# Editing a nanobody against a DUF6572 protein

The target is the DUF6572 domain-containing protein from Pasteurella atlantica: MNKNNIVIDFIATNAKTKRTILVILYDLEFDGKNEYLIFLQDKLNSYLHIIETKEIQKYYENTKNNRGYEIRIVFKYMPNEECIKFLDLVKDFLKNEDIEFSYEVFS

The starting nanobody, numbered sequentially along its chain: EVQLVESGGGQVETGGSLRLSCQASGSISSINAIAWFRQRPGKEREFVATIDYVTGSTTYGSSVKGRFTISRDNAKSTVYLQMNSLKPEDTAVYYCYALPVRGSSWGQGTQVTVSS

Folding the sequences together gives this model.
């Protein structure tokens, strides 16, 4: 019993790289308010926290032997230009932390 | 790219069982994991179960653990969700989700209705 206590929408293993994949399923549509980016940033920070503290290994034992991490965001709605610029900065930051990062839009 | 087709949904009485199927086609060798999600009326999508293709590990949502079992038949390129001891709150559209090396894919969904 651990999925309701952890803020991870989906977790998997990358077959090619052996990295742990943490997926954010982001269903919010931009409504003109700052909360959109704040919520996304909070979710990203939550994932980074459980990676940094190794708390993820407590709930997902198969991550103990991984070769690193990647984060993928799957957007329900197309992110706006401001969000895209933010995501580009996140990608550059995570590259320096050896965390792969990508996003896509599900339509 | 990966295409997914769900089947096996339908109507069943409380306490009954159903088995959902998710058949994958296309670039299936690129799949890292397949999961089931569901969307109950008026609710957001909810994680149900996943099977990790690399490790073989399975994980379940707390509301279904002990009642549902996810399994894989590699020869048929199919993932199953065996749903036992069904309750009215299990009524939802069930979606299969695949996480390939690049991208993601959702099936069209299959309706499960559990009557009291």

All structures and outcomes here come from computational prediction, not from laboratory measurement.

## CDR3 and the target's strands

Round 1 changes Tyr97 to Asp and Gly103 to Ala, both in CDR3. Predicted binding is greatly reduced, so the parent sequence stays. In the parent, Tyr97 lies against target Phe10 and the Gly103 backbone hydrogen-bonds to target Arg72. The variant cannot be placed reliably, perhaps because charged Asp is a poor neighbor for an aromatic ring.

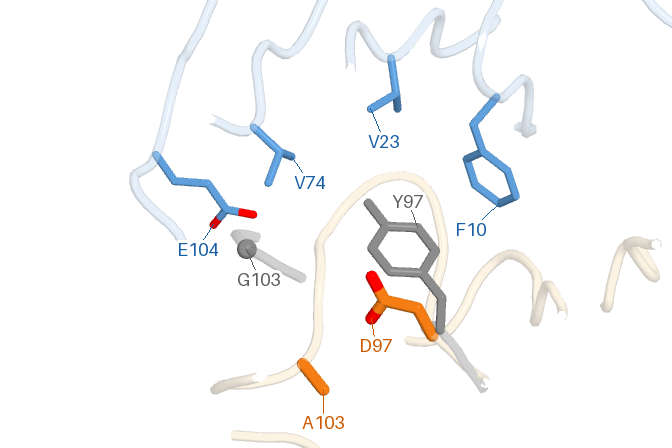
Tyr97 to Asp and Gly103 to Ala overlaid on the parent's pose near target Phe10 and Glu104, with old side chains gray, new ones orange and target residues blue. Each close-up shows one of several predicted models, with close polar atoms joined by dashes; the text goes by what most predictions agree on, which may be fewer bonds.

Round 2 changes Asp52 to Ala in CDR2 and Leu99 to Ala in CDR3. Predicted affinity is far lower, and both are dropped. Ala cannot replace the hydrogen bonds from Asp52 to target Thr13, and it offers less surface than Leu99, which contacts target Phe10, Ile21, Val23 and Arg72. Either loss might explain why no dependable complex emerges.

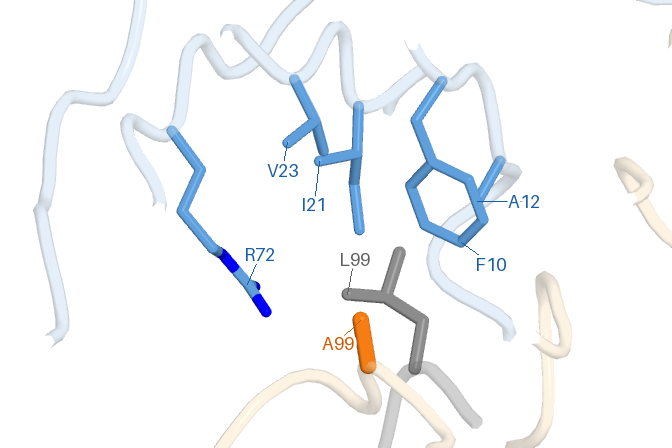
Leu99 to Ala beside target Phe10, Ile21, Val23 and Arg72.

Round 3, Leu99 to Ile with Gly103 to Asp, is computed to be strongly unfavorable and is discarded. The binding mode is again uncertain. Ile remains hydrophobic, while Asp adds bulk and charge where the backbone meets target Arg72, but their effects cannot be separated.

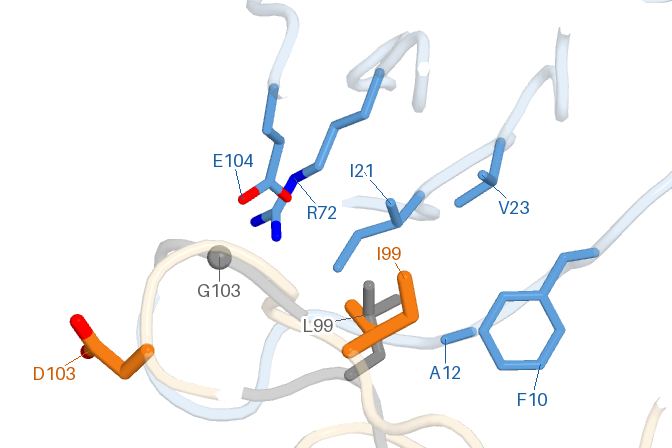
Leu99 to Ile and Gly103 to Asp near target Phe10, Arg72 and Glu104.

Round 4 changes Thr55 to Ser in CDR2 and Arg102 to Ser in CDR3. Predicted binding is essentially unchanged, and the parent sequence stands. Ser55 keeps a hydroxyl and the hydrogen bond to target Asn62, while position 102 only grazes target Arg72 with either side chain.

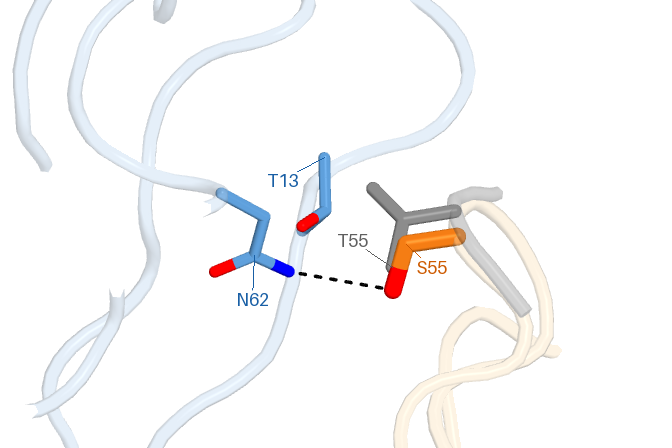
Thr55 to Ser near target Thr13 and Asn62.

Round 5 changes Leu99 to Val and Pro100 to Phe. Predicted binding is improved, and this becomes the parent sequence. Val99 keeps only target Phe10 among the former Leu contacts, and Phe100 preserves the backbone hydrogen bond to target Arg72. Binder Phe47 now reaches target Phe10, and binder Val101 gains a backbone bond to target Asn14 and contact with target Lys16. The loop may sit better, although binder Asn32 loses some packing.

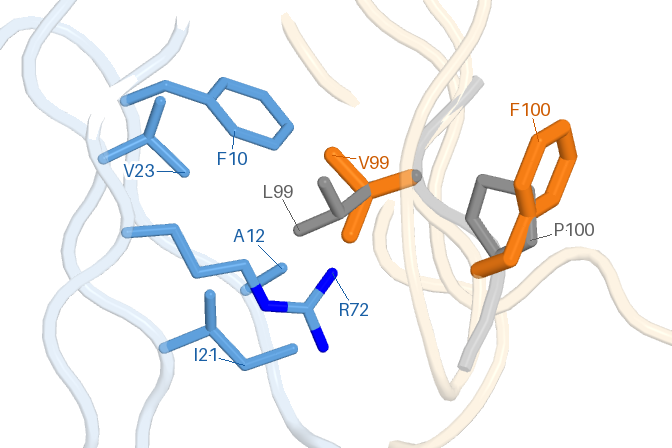
Leu99 to Val and Pro100 to Phe near target Phe10, Ile21 and Arg72.

## CDR1 and the neighboring loops

Round 6 changes Asn32 to Ser in CDR1 and Tyr53 to Trp in CDR2. Predicted affinity is much higher, and both edits enter the parent sequence. Asn32 was only brushing the target, whereas Ser32 rests against target Asn14 and hydrogen-bonds to the backbone of target Ala15. The shorter side chain plausibly fits better. Neither aromatic at 53 holds a lasting contact, though Trp could contribute indirectly.

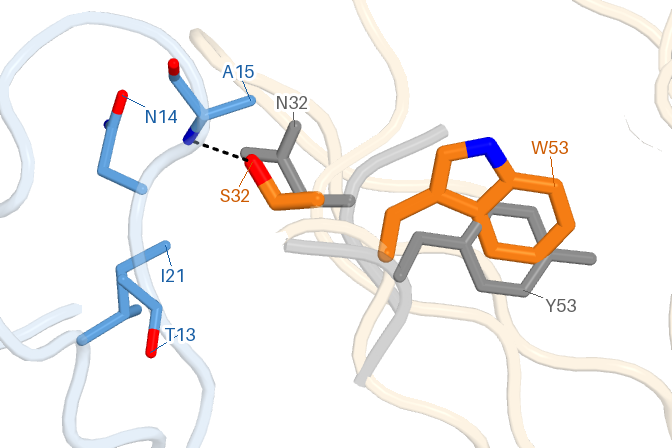
Asn32 to Ser and Tyr53 to Trp, with target Thr13, Asn14, Ala15 and Ile21.

Round 7, Tyr97 to His with Phe100 to Tyr, sharply reduces predicted binding and is set aside. Tyr100 keeps the backbone bond to target Arg72, but the smaller, more polar His97 hardly reaches target Phe10. Binder Ala33, Phe37 and Phe47 also lose that ring, suggesting that the whole hydrophobic cluster loosens.

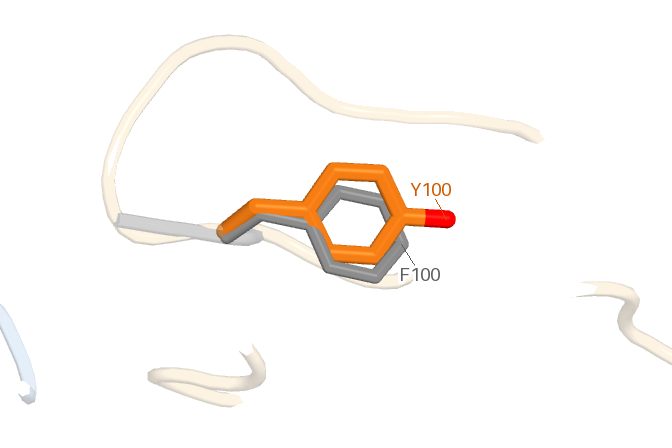
Phe100 to Tyr, with no target residue near enough to draw.

Round 8 changes Thr59 to Asp in CDR2 and returns Phe100 to Pro. The pair is computed to be highly unfavorable and is not kept. Asp59 trades contact with target Met1 for a salt bridge to target Lys3. Pro100 touches target Asn14 and Ile21 but lacks the backbone bond to target Arg72, and binder Asp52 loses a hydrogen bond to target Thr13. The new contacts apparently do not compensate.

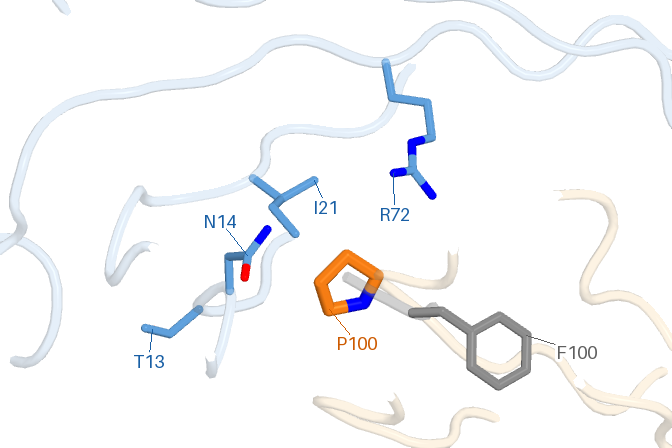
Phe100 to Pro near target Asn14, Ile21 and Arg72.

Round 9 makes a single CDR1 edit, Ile34 to Met. Predicted affinity is higher, so Met34 joins the parent sequence. Neither residue consistently touches the target, and the contacts do not explain the gain. This position usually faces the nanobody core, so an effect on loop support is possible.

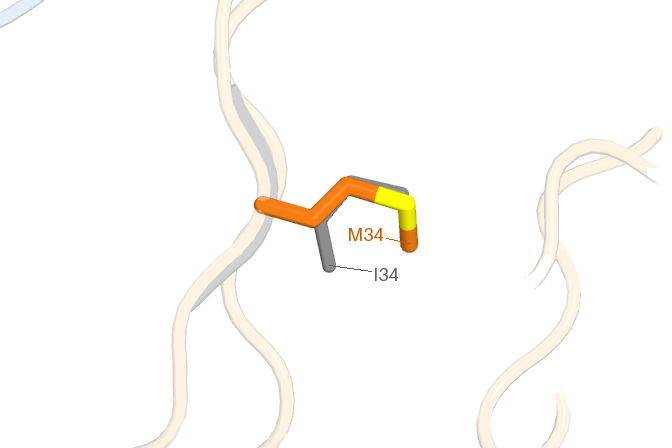
Ile34 to Met, with no target residue within drawing range.

Round 10 changes Val99 to Arg and Ser104 to Lys in CDR3. Predicted binding is severely reduced, and the parent sequence is retained. Val99 lies against target Phe10, while binder Ser104 hydrogen-bonds to target Glu104 through both backbone and side chain. Lys might seem a natural partner for Glu, but the variant has no trustworthy placement. Long, charged side chains may not fit here.

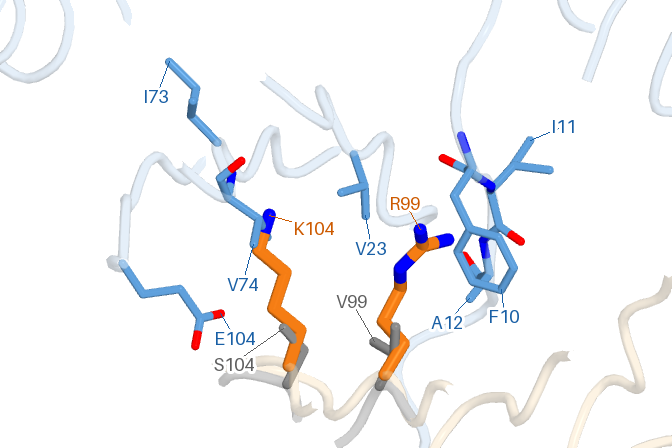
Val99 to Arg and Ser104 to Lys overlaid on the parent's pose near target Phe10, Val23 and Glu104.

## CDR2 and the edges of the site

Round 11 changes Thr55 to Ser and Thr59 to Tyr. Predicted affinity is about the same, so neither is adopted. Ser55 hydrogen-bonds to target Asn62, which Thr55 simply touched. Binder Tyr59 keeps the contact with target Met1, reaches target Tyr60 and also bonds to target Asn62. Extra contacts at this edge seem to add little.

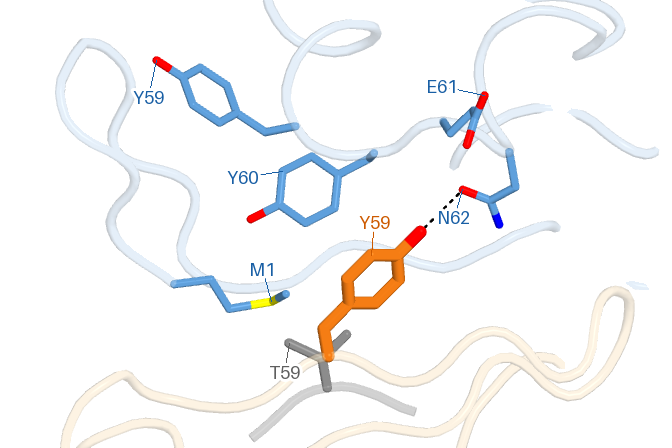
Binder Thr59 to Tyr beside target Met1, Tyr60 and Asn62.

Round 12 changes Ser32 to Arg and Arg102 to Asp. Predicted affinity is far lower, and the parent sequence carries on. The model cannot settle on a complex. Arg may be too large where Ser32 bonds to the backbone of target Ala15. Position 102 had only marginal contact with target Arg72, but its charge reversal could also matter.

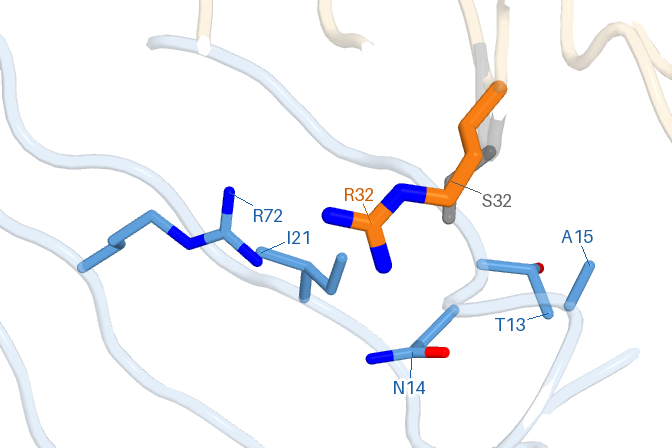
Ser32 to Arg near target Thr13, Asn14 and Ala15.

In round 13, Asp52 to Gly with Thr59 to Ser is computed to be unfavorable and is dropped. Gly52 loses the hydrogen bonds to target Thr13, and Ser59 no longer holds target Met1. Binder Val54 also leaves target Thr13 and Ala15, consistent with Asp52 helping to anchor CDR2.

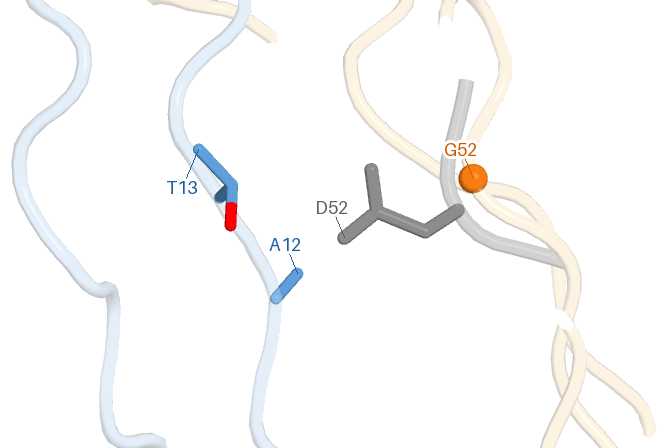
Asp52 to Gly beside target Ala12 and Thr13.

Round 14 changes Ser57 to Gly in CDR2 and Val101 to Ser in CDR3. Predicted binding holds level, and the parent sequence stays. Ser57 had only a faint contact with target Asn62 to lose. Ser101 gives up target Ala15 but keeps target Lys16 and the backbone bonds to target Asn14 and Arg72, which probably matter more than the side chain.

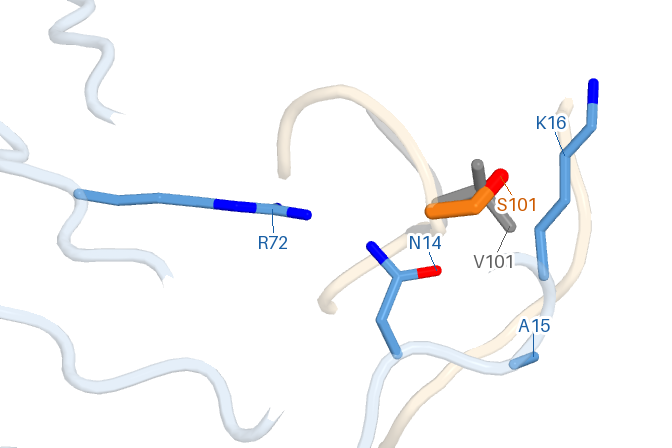
Val101 to Ser near target Asn14, Ala15, Lys16 and Arg72.

## Around target Phe10 and the Thr13 region

Round 15 changes only Thr50 to Tyr, in CDR2. Predicted binding is reduced, so Thr stays. Tyr50 keeps the contact with target Phe10 and adds target Met1 and Ile11, including a hydrogen bond to the Ile11 backbone. However, binder Phe47 loses target Phe10, so the larger ring may disrupt existing packing.

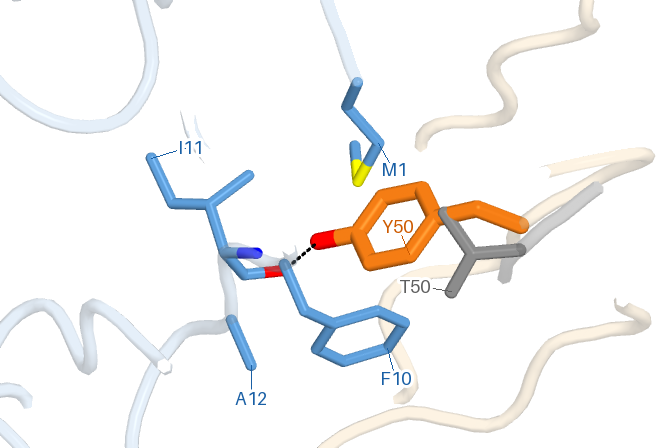
Thr50 to Tyr beside target Met1, Phe10 and Ile11.

Round 16 changes Ala35 to Tyr in CDR1 and Asp52 to Asn. Predicted affinity is much lower, and both are discarded. No reliable arrangement is found. Ala35 already touches target Phe10, probably leaving little room for Tyr, and neutral Asn may not reproduce the Asp52 bonds to target Thr13.

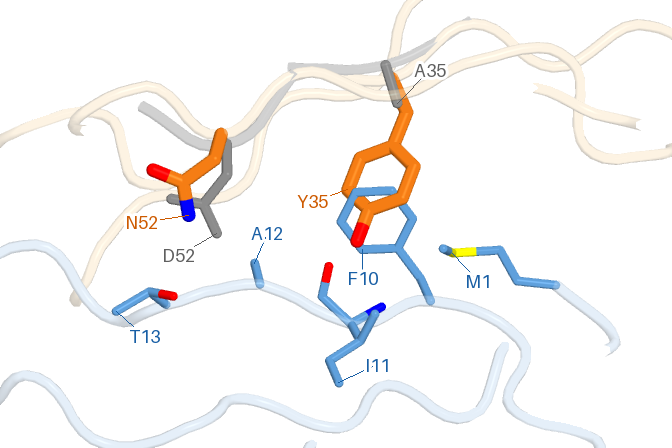
Ala35 to Tyr and Asp52 to Asn overlaid on the parent's pose near target Phe10 and Thr13.

Round 17, Ser30 to Leu in CDR1 with Tyr97 to Gln, is computed to be very unfavorable and is not carried forward. The variant's position on the target is uncertain. Ser30 merely skims target Ala15, so losing the aromatic contact between Tyr97 and target Phe10 is the likelier cause.

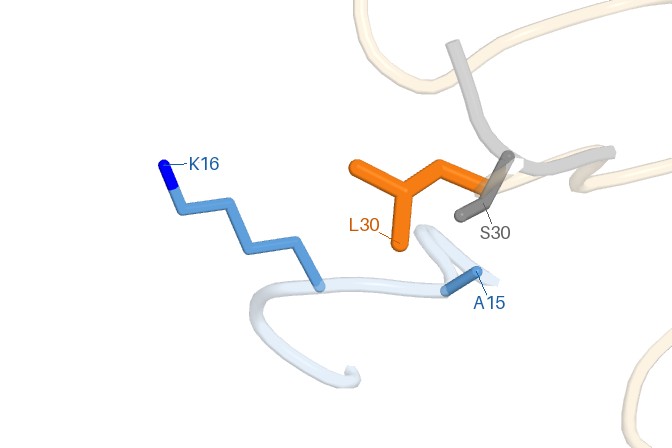
Ser30 to Leu near target Ala15 and Lys16.

Round 18 changes Tyr97 to Lys and Val101 to Gln. Predicted binding is greatly reduced, leaving the parent sequence in place. Gln101 preserves the backbone bonds to target Asn14 and Arg72. Lys97 leaves target Phe10 and only brushes target Val74 and Glu104. Binder Ala33 loses that ring too, and binder Ser104 loses its backbone bond to target Glu104. Suspicion again falls on position 97.

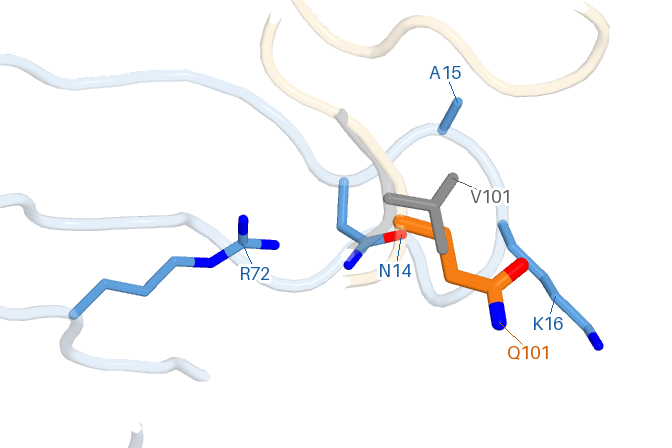
Val101 to Gln near target Asn14, Lys16 and Arg72.

Round 19 changes Val54 to Met in CDR2 and Gly103 to Gln. Predicted affinity is far lower, and neither is kept. Val54 contacts target Thr13, Ala15 and Lys18, whereas Met54 retains only Ala15, and binder Asp52 loses its bonds to target Thr13. Gln103 still makes the backbone bond to target Arg72. CDR2 appears unseated, though either edit could be responsible.

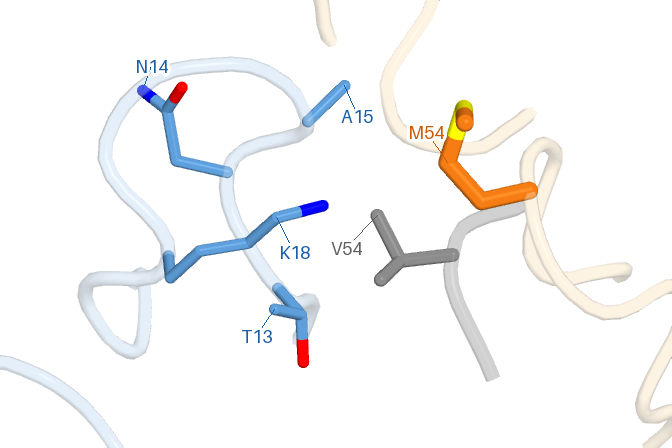
Val54 to Met near target Thr13, Ala15 and Lys18.

## What the target wants from a binder

The best design overall comes from round 9 and carries Asn32 to Ser, Ile34 to Met, Tyr53 to Trp, Leu99 to Val and Pro100 to Phe: EVQLVESGGGQVETGGSLRLSCQASGSISSISAMAWFRQRPGKEREFVATIDWVTGSTTYGSSVKGRFTISRDNAKSTVYLQMNSLKPEDTAVYYCYAVFVRGSSWGQGTQVTVSS

Its predicted binding is greatly improved over the start, and its interface is modelled with confidence.

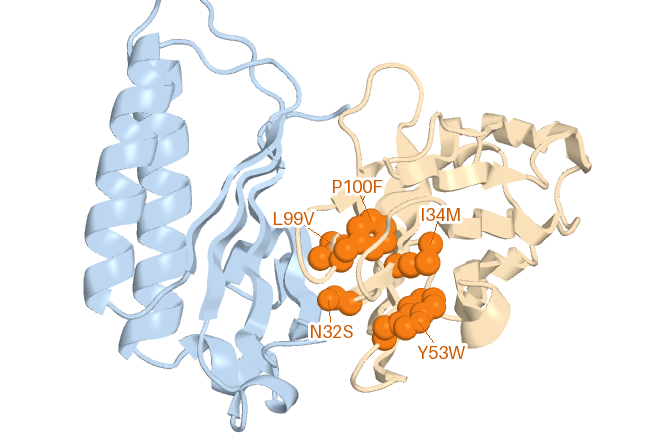
The final complex, with the target pale blue, the binder pale orange and side chains that differ from the start as orange spheres.

Above all, the predictions favor a close-fitting, mostly hydrophobic pocket for target Phe10. On the binder, that means aromatic Phe37, Phe47 and Tyr97 alongside compact Ala33, Ala35, Thr50 and Val99. In the framework, Trp106 covers target Leu25 and Phe106, and Arg45 forms a salt bridge with target Asp27.

They also favor short polar side chains: Ser32 for the target Ala15 backbone, Asp52 for target Thr13 and Ser104 for target Glu104. Val54 sits snugly beside target Thr13. CDR3 uses its backbone to hold target Arg72 and Asn14, with Phe preferred at 100 and Gly at 103. Met34 helps without direct contact, and Trp53 comes with a favorable pair. Binder positions 55, 57, 101 and 102 tolerate the small replacements tried.

The predictions argue against bulk or charge around target Phe10, and against replacing Tyr97, Asp52 or Gly103, although those three are only ever edited alongside another position. They do not reward new contacts gained at the expense of the Phe10 pocket or the hydrogen bonds to target Thr13.